Researcher: The target is a DRBM domain-containing protein from Hydnum rufescens UP504.

Target sequence: MSSSHPSVTKAGEHIRLLNKCLRRSKRELRWKEESIEVSAHQKSTRWQATAIVDGDPLGSGSGGQLKVAKDQAAREALIKLGIIEGPKCVTV

Starting minibinder: LWYNLKKIKKIIRITKKILKKHPSKKIRKILKKILGLAEAAEVEAEANIAKNIAEVNLIDAKDLADD

Structure prediction before any mutation:
């Protein structure tokens, strides 16, 4: 019955929405993806991603997985585009 | 400059149309260079679109597997 889940949102939800919205608006989406080795000893990697819309970097994110970094970047881009509401940290 | 696949396709079409009119050797050389760059940009832009579609399809497939 419920399409909404009580658990946290899965990674990639904002990537999906951003792609849908930009295709409908006929705007170009490109990604800038960078990996950084955090520890050579542990061979751990940190990813950074930037969502570039029509040549403008509208959102960025980071995480231990590329998809997580891209989803965060997509969320920020969606907020700047006015498609979703940003964080409520400016309110009480 | 080359953000939109639709604009790239238009530039290709116009450049080919002008080339059919047998311009001078200097003009033809410039137009062939423009055409080559535009066709490369078209291929790259189409690959980017395909990459974005494939990414969404992979996310959807993983969501189904997790359910």
């Amino acid at each position: 019955m419920s399409s909404s889940h009580p658990s946290v949102t899965k990674a990639g939800e904002h990537i999906r929405l951003l792609n849908k919205c930009l295709r409908r608006s006929k705007r170009e989406l490109r990604w800038k993806e960078e990996s950084i080795e955090v520890s050579a000893h542990q061979k751990s990697t940190r990813w950074q991603a930037t969502a570039i819309v029509d040549g403008d970097p509208l959102g960025s994110g980071s995480g231990g997985q590329l998809k997580v970094a891209k989803d965060q970047a997509a969320r920020e881009a969606l907020i700047k585009l006015g498609i979703i509401e940003g964080p409520k940290c400016v309110t009480v | 400059l080359w953000y939109n696949l639709k604009k790239i396709k238009k530039i290709i079409r116009i450049t080919k149309k002008i080339l059919k009119k047998h311009p001078s050797k200097k003009i033809r050389k410039i137009l062939k260079k423009i055409l080559g760059l535009a066709e490369a940009a078209e291929v790259e832009a189409e690959a980017n679109i395909a990459k974005n579609i494939a990414e969404v399809n992979l996310i959807d497939a993983k969501d189904l597997a997790d359910d």

Modeller: All structures and effects on binding here are computational predictions, and none is measured.

Researcher: The first round is N52G, in the binder's second helix. What happens?

Modeller: Predicted affinity falls sharply. N52 hydrogen-bonds to the backbone of target L29, in a strand. Glycine has no side chain to make that bond and can also loosen a helix. The variant finds no reliable binding position, so the starting design remains the reference.

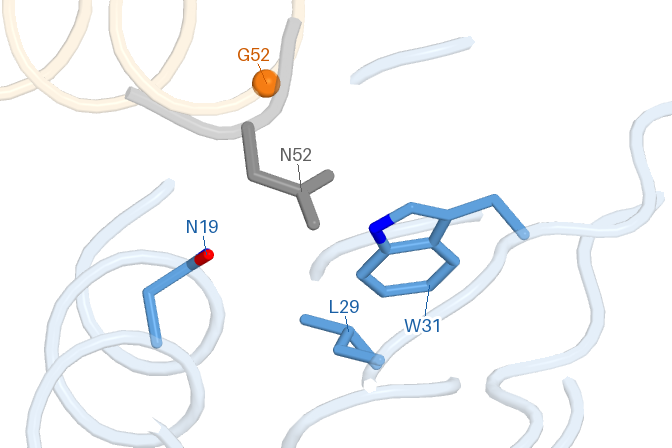
N52G on the earlier pose near target N19, L29 and W31, with the old side chain gray, the new orange and target residues blue. Here and below, any dashes link polar atoms that lie close in one sampled model; some don't hold up in repeat predictions, and the text doesn't count them.

Researcher: What about K62E/D67S?

Modeller: Predicted binding is improved, and this becomes the reference. Binder K62 only grazes target K67, whereas E62 forms a salt bridge with it. At the binder's tail, D67 brushes target K10, and S67 has no lasting contact. The new charge pair is the likely explanation, though neither substitution is tested alone.

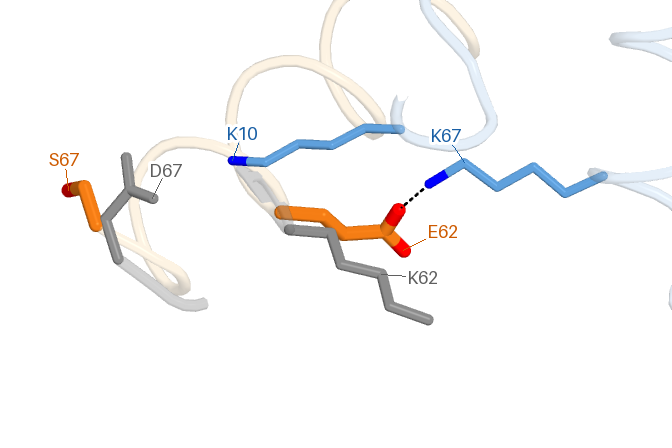
K62E/D67S with target K10 and K67.

Researcher: How does N52I fare?

Modeller: It is predicted to be highly damaging, and the complex becomes uncertain. Isoleucine supplies bulk, but its hydrocarbon side chain cannot hydrogen-bond to the backbone of target L29. Filling the space is apparently not enough.

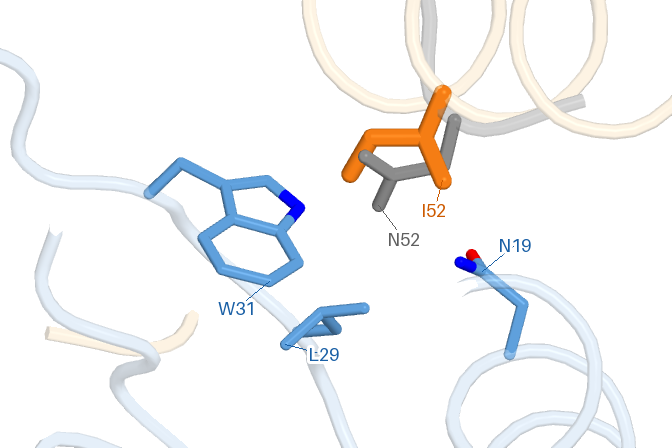
N52I on the earlier pose, beside target N19, L29 and W31.

Researcher: And N48K/N52V together?

Modeller: Predicted binding is greatly reduced, with no dependable pose. Both binder asparagines hydrogen-bond to target L29's backbone, and N48 also rests against target R30. Valine cannot make such a bond, and lysine would bring positive charge near that arginine. The two effects cannot be separated.

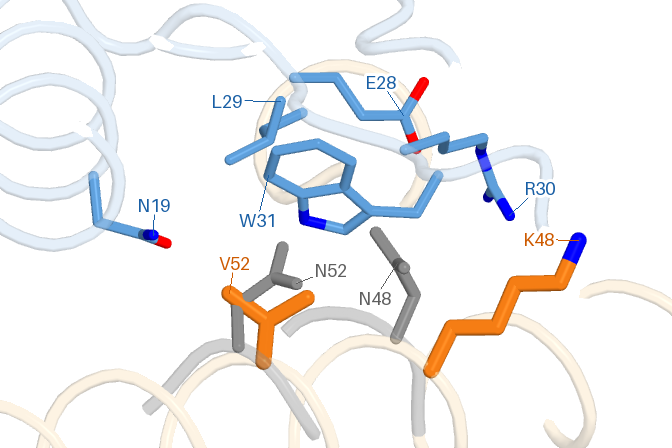
N48K/N52V on the earlier pose, around target E28, L29 and R30.

Researcher: What does E44D do, further back along that helix?

Modeller: Predicted binding is essentially unchanged, so the reference stays. Aspartate is one carbon shorter than glutamate but still forms the salt bridge with target R30. That pairing seems to accommodate either length.

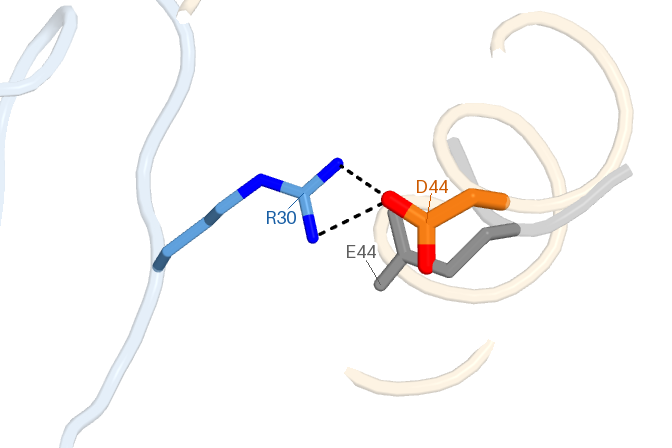
E44D beside target R30.

Researcher: Next is D63S, near the helix's far end.

Modeller: Predicted affinity drops steeply. Binder D63 makes a salt bridge with target R16, and the serine variant cannot be placed with confidence. Serine is polar but neutral, so the missing negative charge is a plausible cause.

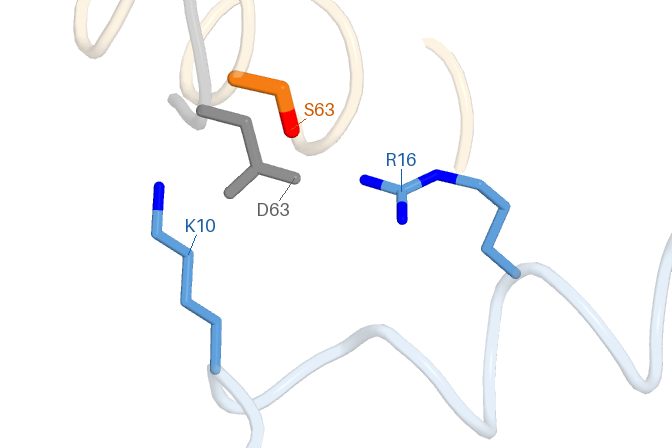
D63S on the earlier pose, near target K10 and R16.

Researcher: What about W2N, in the binder's opening loop?

Modeller: It is predicted to be advantageous and joins K62E/D67S in the reference. W2 lies against target R30, D54 and G55, while N2 settles against target K26, R27 and E28. Its neighbours gain contacts too: binder Y3 makes a backbone-to-backbone hydrogen bond with K26, and binder N4 hydrogen-bonds to E28. The smaller, polar residue seems to let this segment sit along the target loop, even though that brings binder K6 near the similarly charged K26.

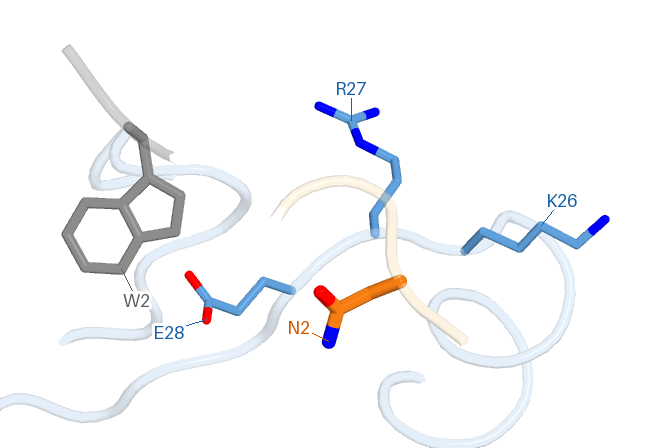
W2N by target K26, R27 and E28, with the old binder laid onto the new pose.

Researcher: And Y3W, at the start of the first helix?

Modeller: That is predicted to be tolerated, with no clear gain, and Y3 stays. Both aromatic residues lean on target K26 and keep the hydrogen bond to it. Because the bond joins two backbones, it need not depend on which ring is present.

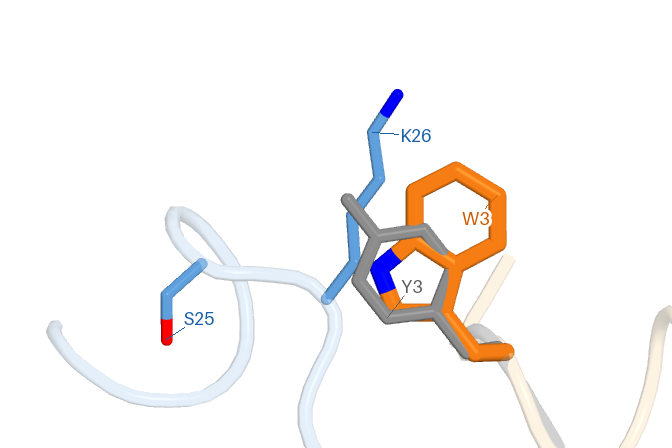
Y3W near target S25 and K26.

Researcher: How does N52H/I59T do?

Modeller: Predicted binding is much reduced, and no convincing pose emerges. Histidine can hydrogen-bond, but its ring may not match asparagine's geometry at target L29. Threonine offers less nonpolar surface than binder I59, which sits against target G12 and I15. Either substitution could be responsible.

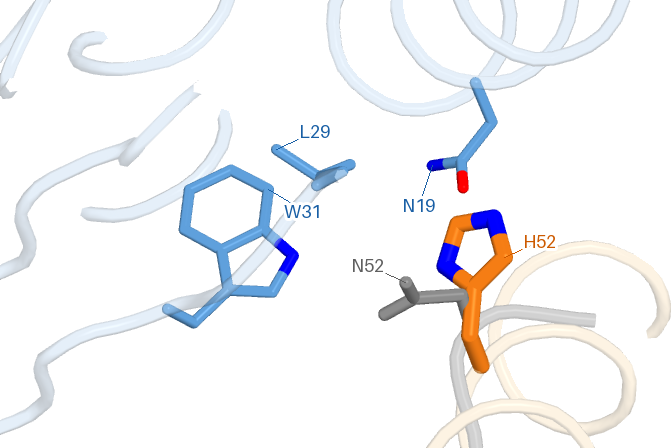
The N52H substitution on the earlier pose, near target N19, L29 and W31.

Researcher: What follows from D60Q?

Modeller: A large fall in predicted affinity, with the binder's placement left uncertain. Like D63, binder D60 forms a salt bridge with target R16. Glutamine is longer and uncharged, and its ability to hydrogen-bond apparently does not make up for losing the charge pair.

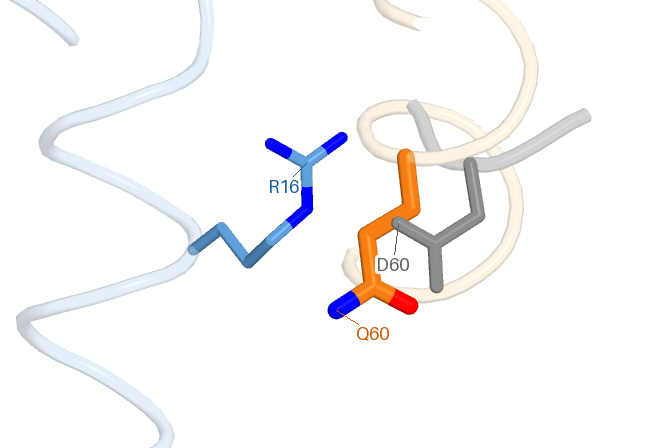
D60Q on the earlier pose, beside target R16.

Researcher: Now E44G/D63E.

Modeller: The pair is predicted to be very damaging. G44 loses the salt bridge with target R30 and hardly reaches it. E63 keeps the bridge to target R16 and no longer has D63's close approach to the negative target E13. Binder K6 also moves away from target K26. Losing the R30 bridge, or putting glycine in a helix, could explain the result, but the longer acid at 63 may contribute.

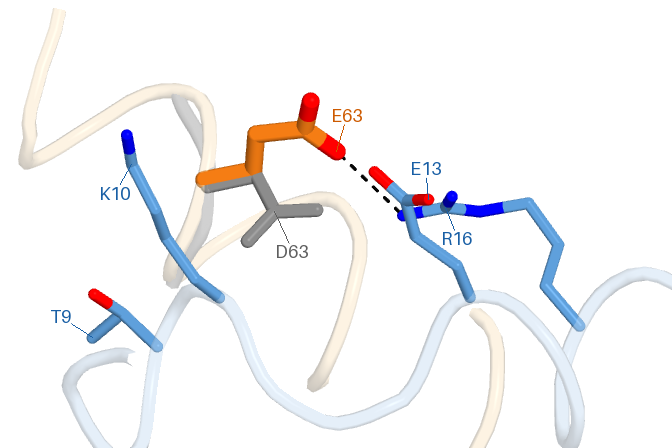
The D63E substitution among target T9, K10, E13 and R16.

Researcher: What about I59E/D60W?

Modeller: Predicted affinity falls a long way, and there is no trustworthy pose. Glutamate puts charge where isoleucine meets target G12 and I15, while tryptophan replaces a partner of target R16 with a bulky, neutral ring. This round alone cannot divide the effect between them.

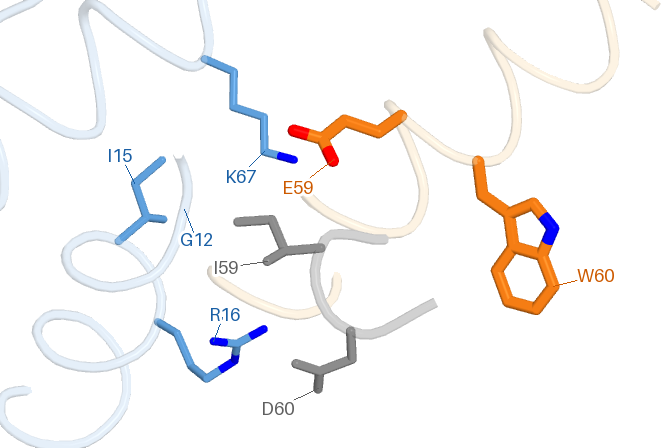
I59E/D60W on the earlier pose, near target G12, I15, R16 and K67.

Researcher: And I59E by itself?

Modeller: Predicted binding is again greatly reduced, so this substitution needs no help from D60W to do harm. E59 gains a salt bridge with target K67 and a backbone hydrogen bond with target R16, and binder K6 leaves the vicinity of target K26. But the packing against target G12 and I15 is gone. Covering that nonpolar patch appears to be worth more than the added polar contacts.

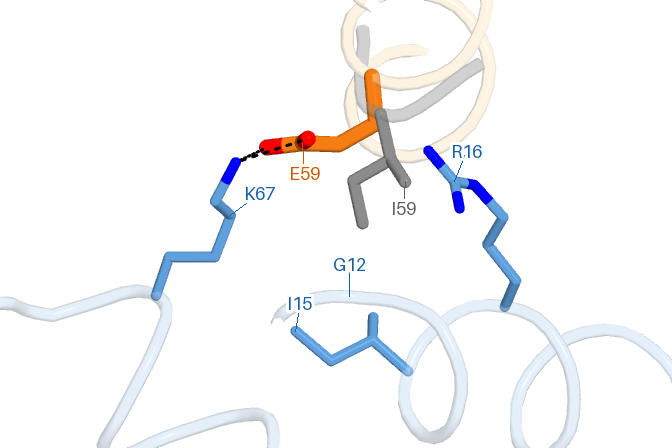
I59E among target G12, I15, R16 and K67.

Researcher: What does I53V do?

Modeller: Predicted binding is about the same, and the reference keeps I53. That isoleucine only skims target R23, and the smaller valine makes no consistent contact. The position probably contributes little to the interface.

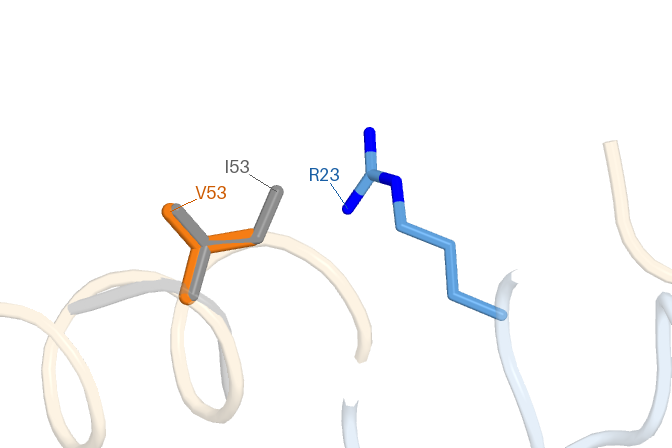
I53V near target R23.

Researcher: How about E55Y?

Modeller: It is predicted to be severely damaging, leaving the binding mode unresolved. Binder E55 forms a salt bridge with target K70. Tyrosine cannot supply that charge, and its ring may also be hard to fit there.

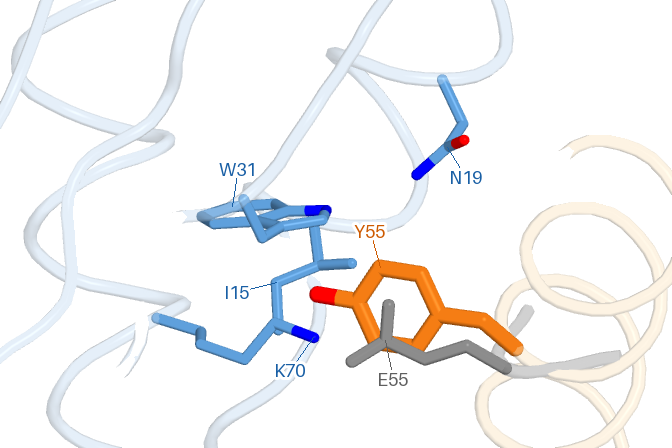
E55Y on the earlier pose, among target I15, N19, W31 and K70.

Researcher: And I59F?

Modeller: Predicted affinity falls, though less than with I59E. Phenylalanine still covers target G12 and I15 and also reaches target K67, so the contacts alone don't explain the loss. Staying nonpolar may limit the damage, with a flat ring fitting less well than isoleucine's branched chain.

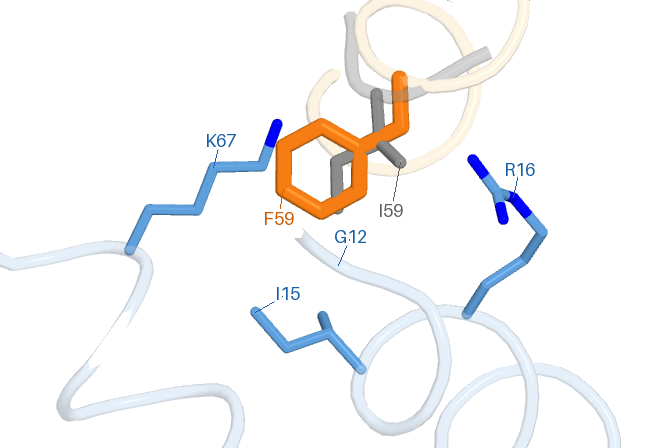
I59F with target G12, I15, R16 and K67.

Researcher: What happens with L1A, at the binder's N-terminus?

Modeller: It is predicted to be tolerated without benefit, so L1 stays. Leucine and alanine each make only glancing contact with target K26, which suggests the larger side chain adds little.

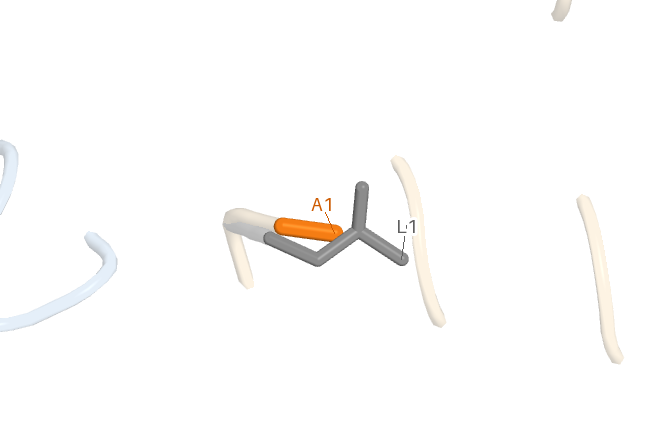
L1A, with no target residue close enough to be drawn.

Researcher: What about N52D?

Modeller: Predicted binding is strongly reduced, and the pose becomes unreliable. Aspartate has nearly asparagine's shape, but it is charged and lacks the amide NH2 that can donate a hydrogen bond. Taken with the other substitutions here, this suggests the backbone of target L29 needs a precisely placed donor.

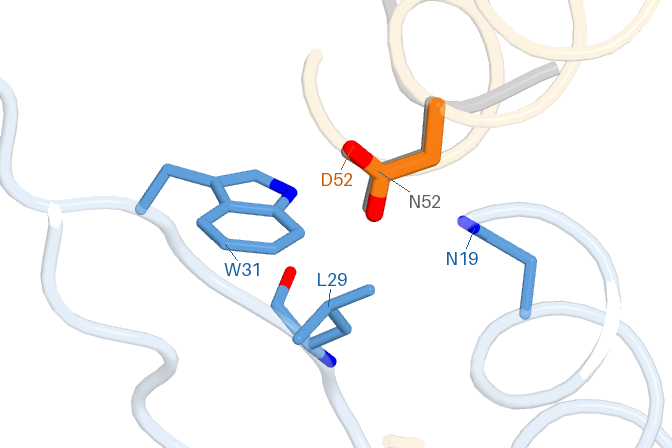
N52D on the earlier pose, beside target N19, L29 and W31.

Researcher: And N2A?

Modeller: Predicted affinity falls, so N2 is kept. Asparagine nestles against target K26, R27 and E28, whereas alanine just brushes E28, and binder Y3 loses its backbone bond to K26. The benefit of W2N therefore seems to involve asparagine's own contacts, beyond simply removing a large ring.

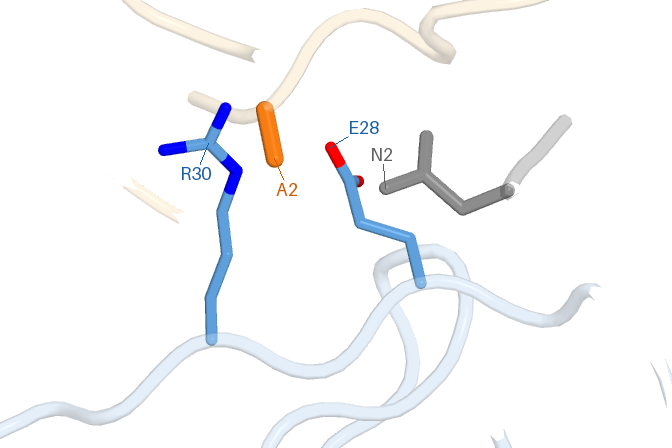
N2A near target E28 and R30, with the old binder laid onto the new pose.

Researcher: Which design comes out best overall?

Modeller: The one carrying W2N/K62E/D67S. Its predicted binding is greatly improved over the start, and its interface is modelled with confidence.

Final sequence: LNYNLKKIKKIIRITKKILKKHPSKKIRKILKKILGLAEAAEVEAEANIAKNIAEVNLIDAEDLADS

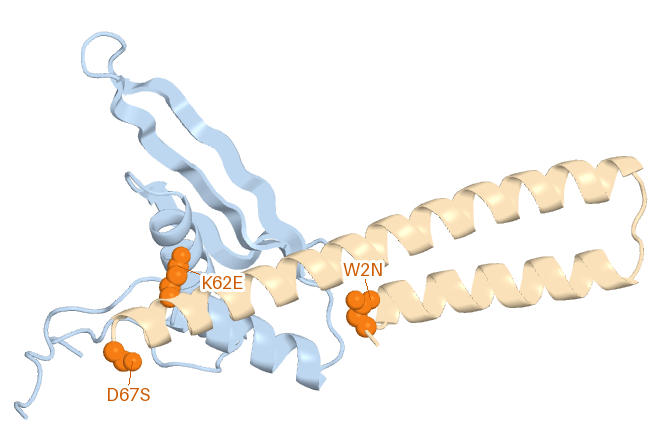
The final complex, with the target pale blue, the binder pale orange and side chains that differ from the start as orange spheres.

Researcher: So what does this target want from a binder?

Modeller: The predictions favor a helix that presents acids to the target's basic residues: binder D60 and D63 to R16, E55 to K70, E62 to K67, and either glutamate or aspartate at 44 to R30. They also favor asparagine at binder position 52, bonded to target L29's backbone. N48 shares that role, although it is never changed alone.

Between these polar contacts, the preferred design has isoleucine at 59 over target G12 and I15, with the untested V56 against target R16 and N19. At the binder's N-terminus, asparagine at 2 suits the target loop from K26 to E28, supported by N4 and by either tyrosine or tryptophan at 3. Binder positions 1 and 53 tolerate smaller side chains.

The predictions argue against replacing N52, even with a similar shape, against neutral residues at 55, 60 or 63, and against a negative charge or an aromatic ring at 59. An extra salt bridge is not expected to pay off when it costs that nonpolar packing.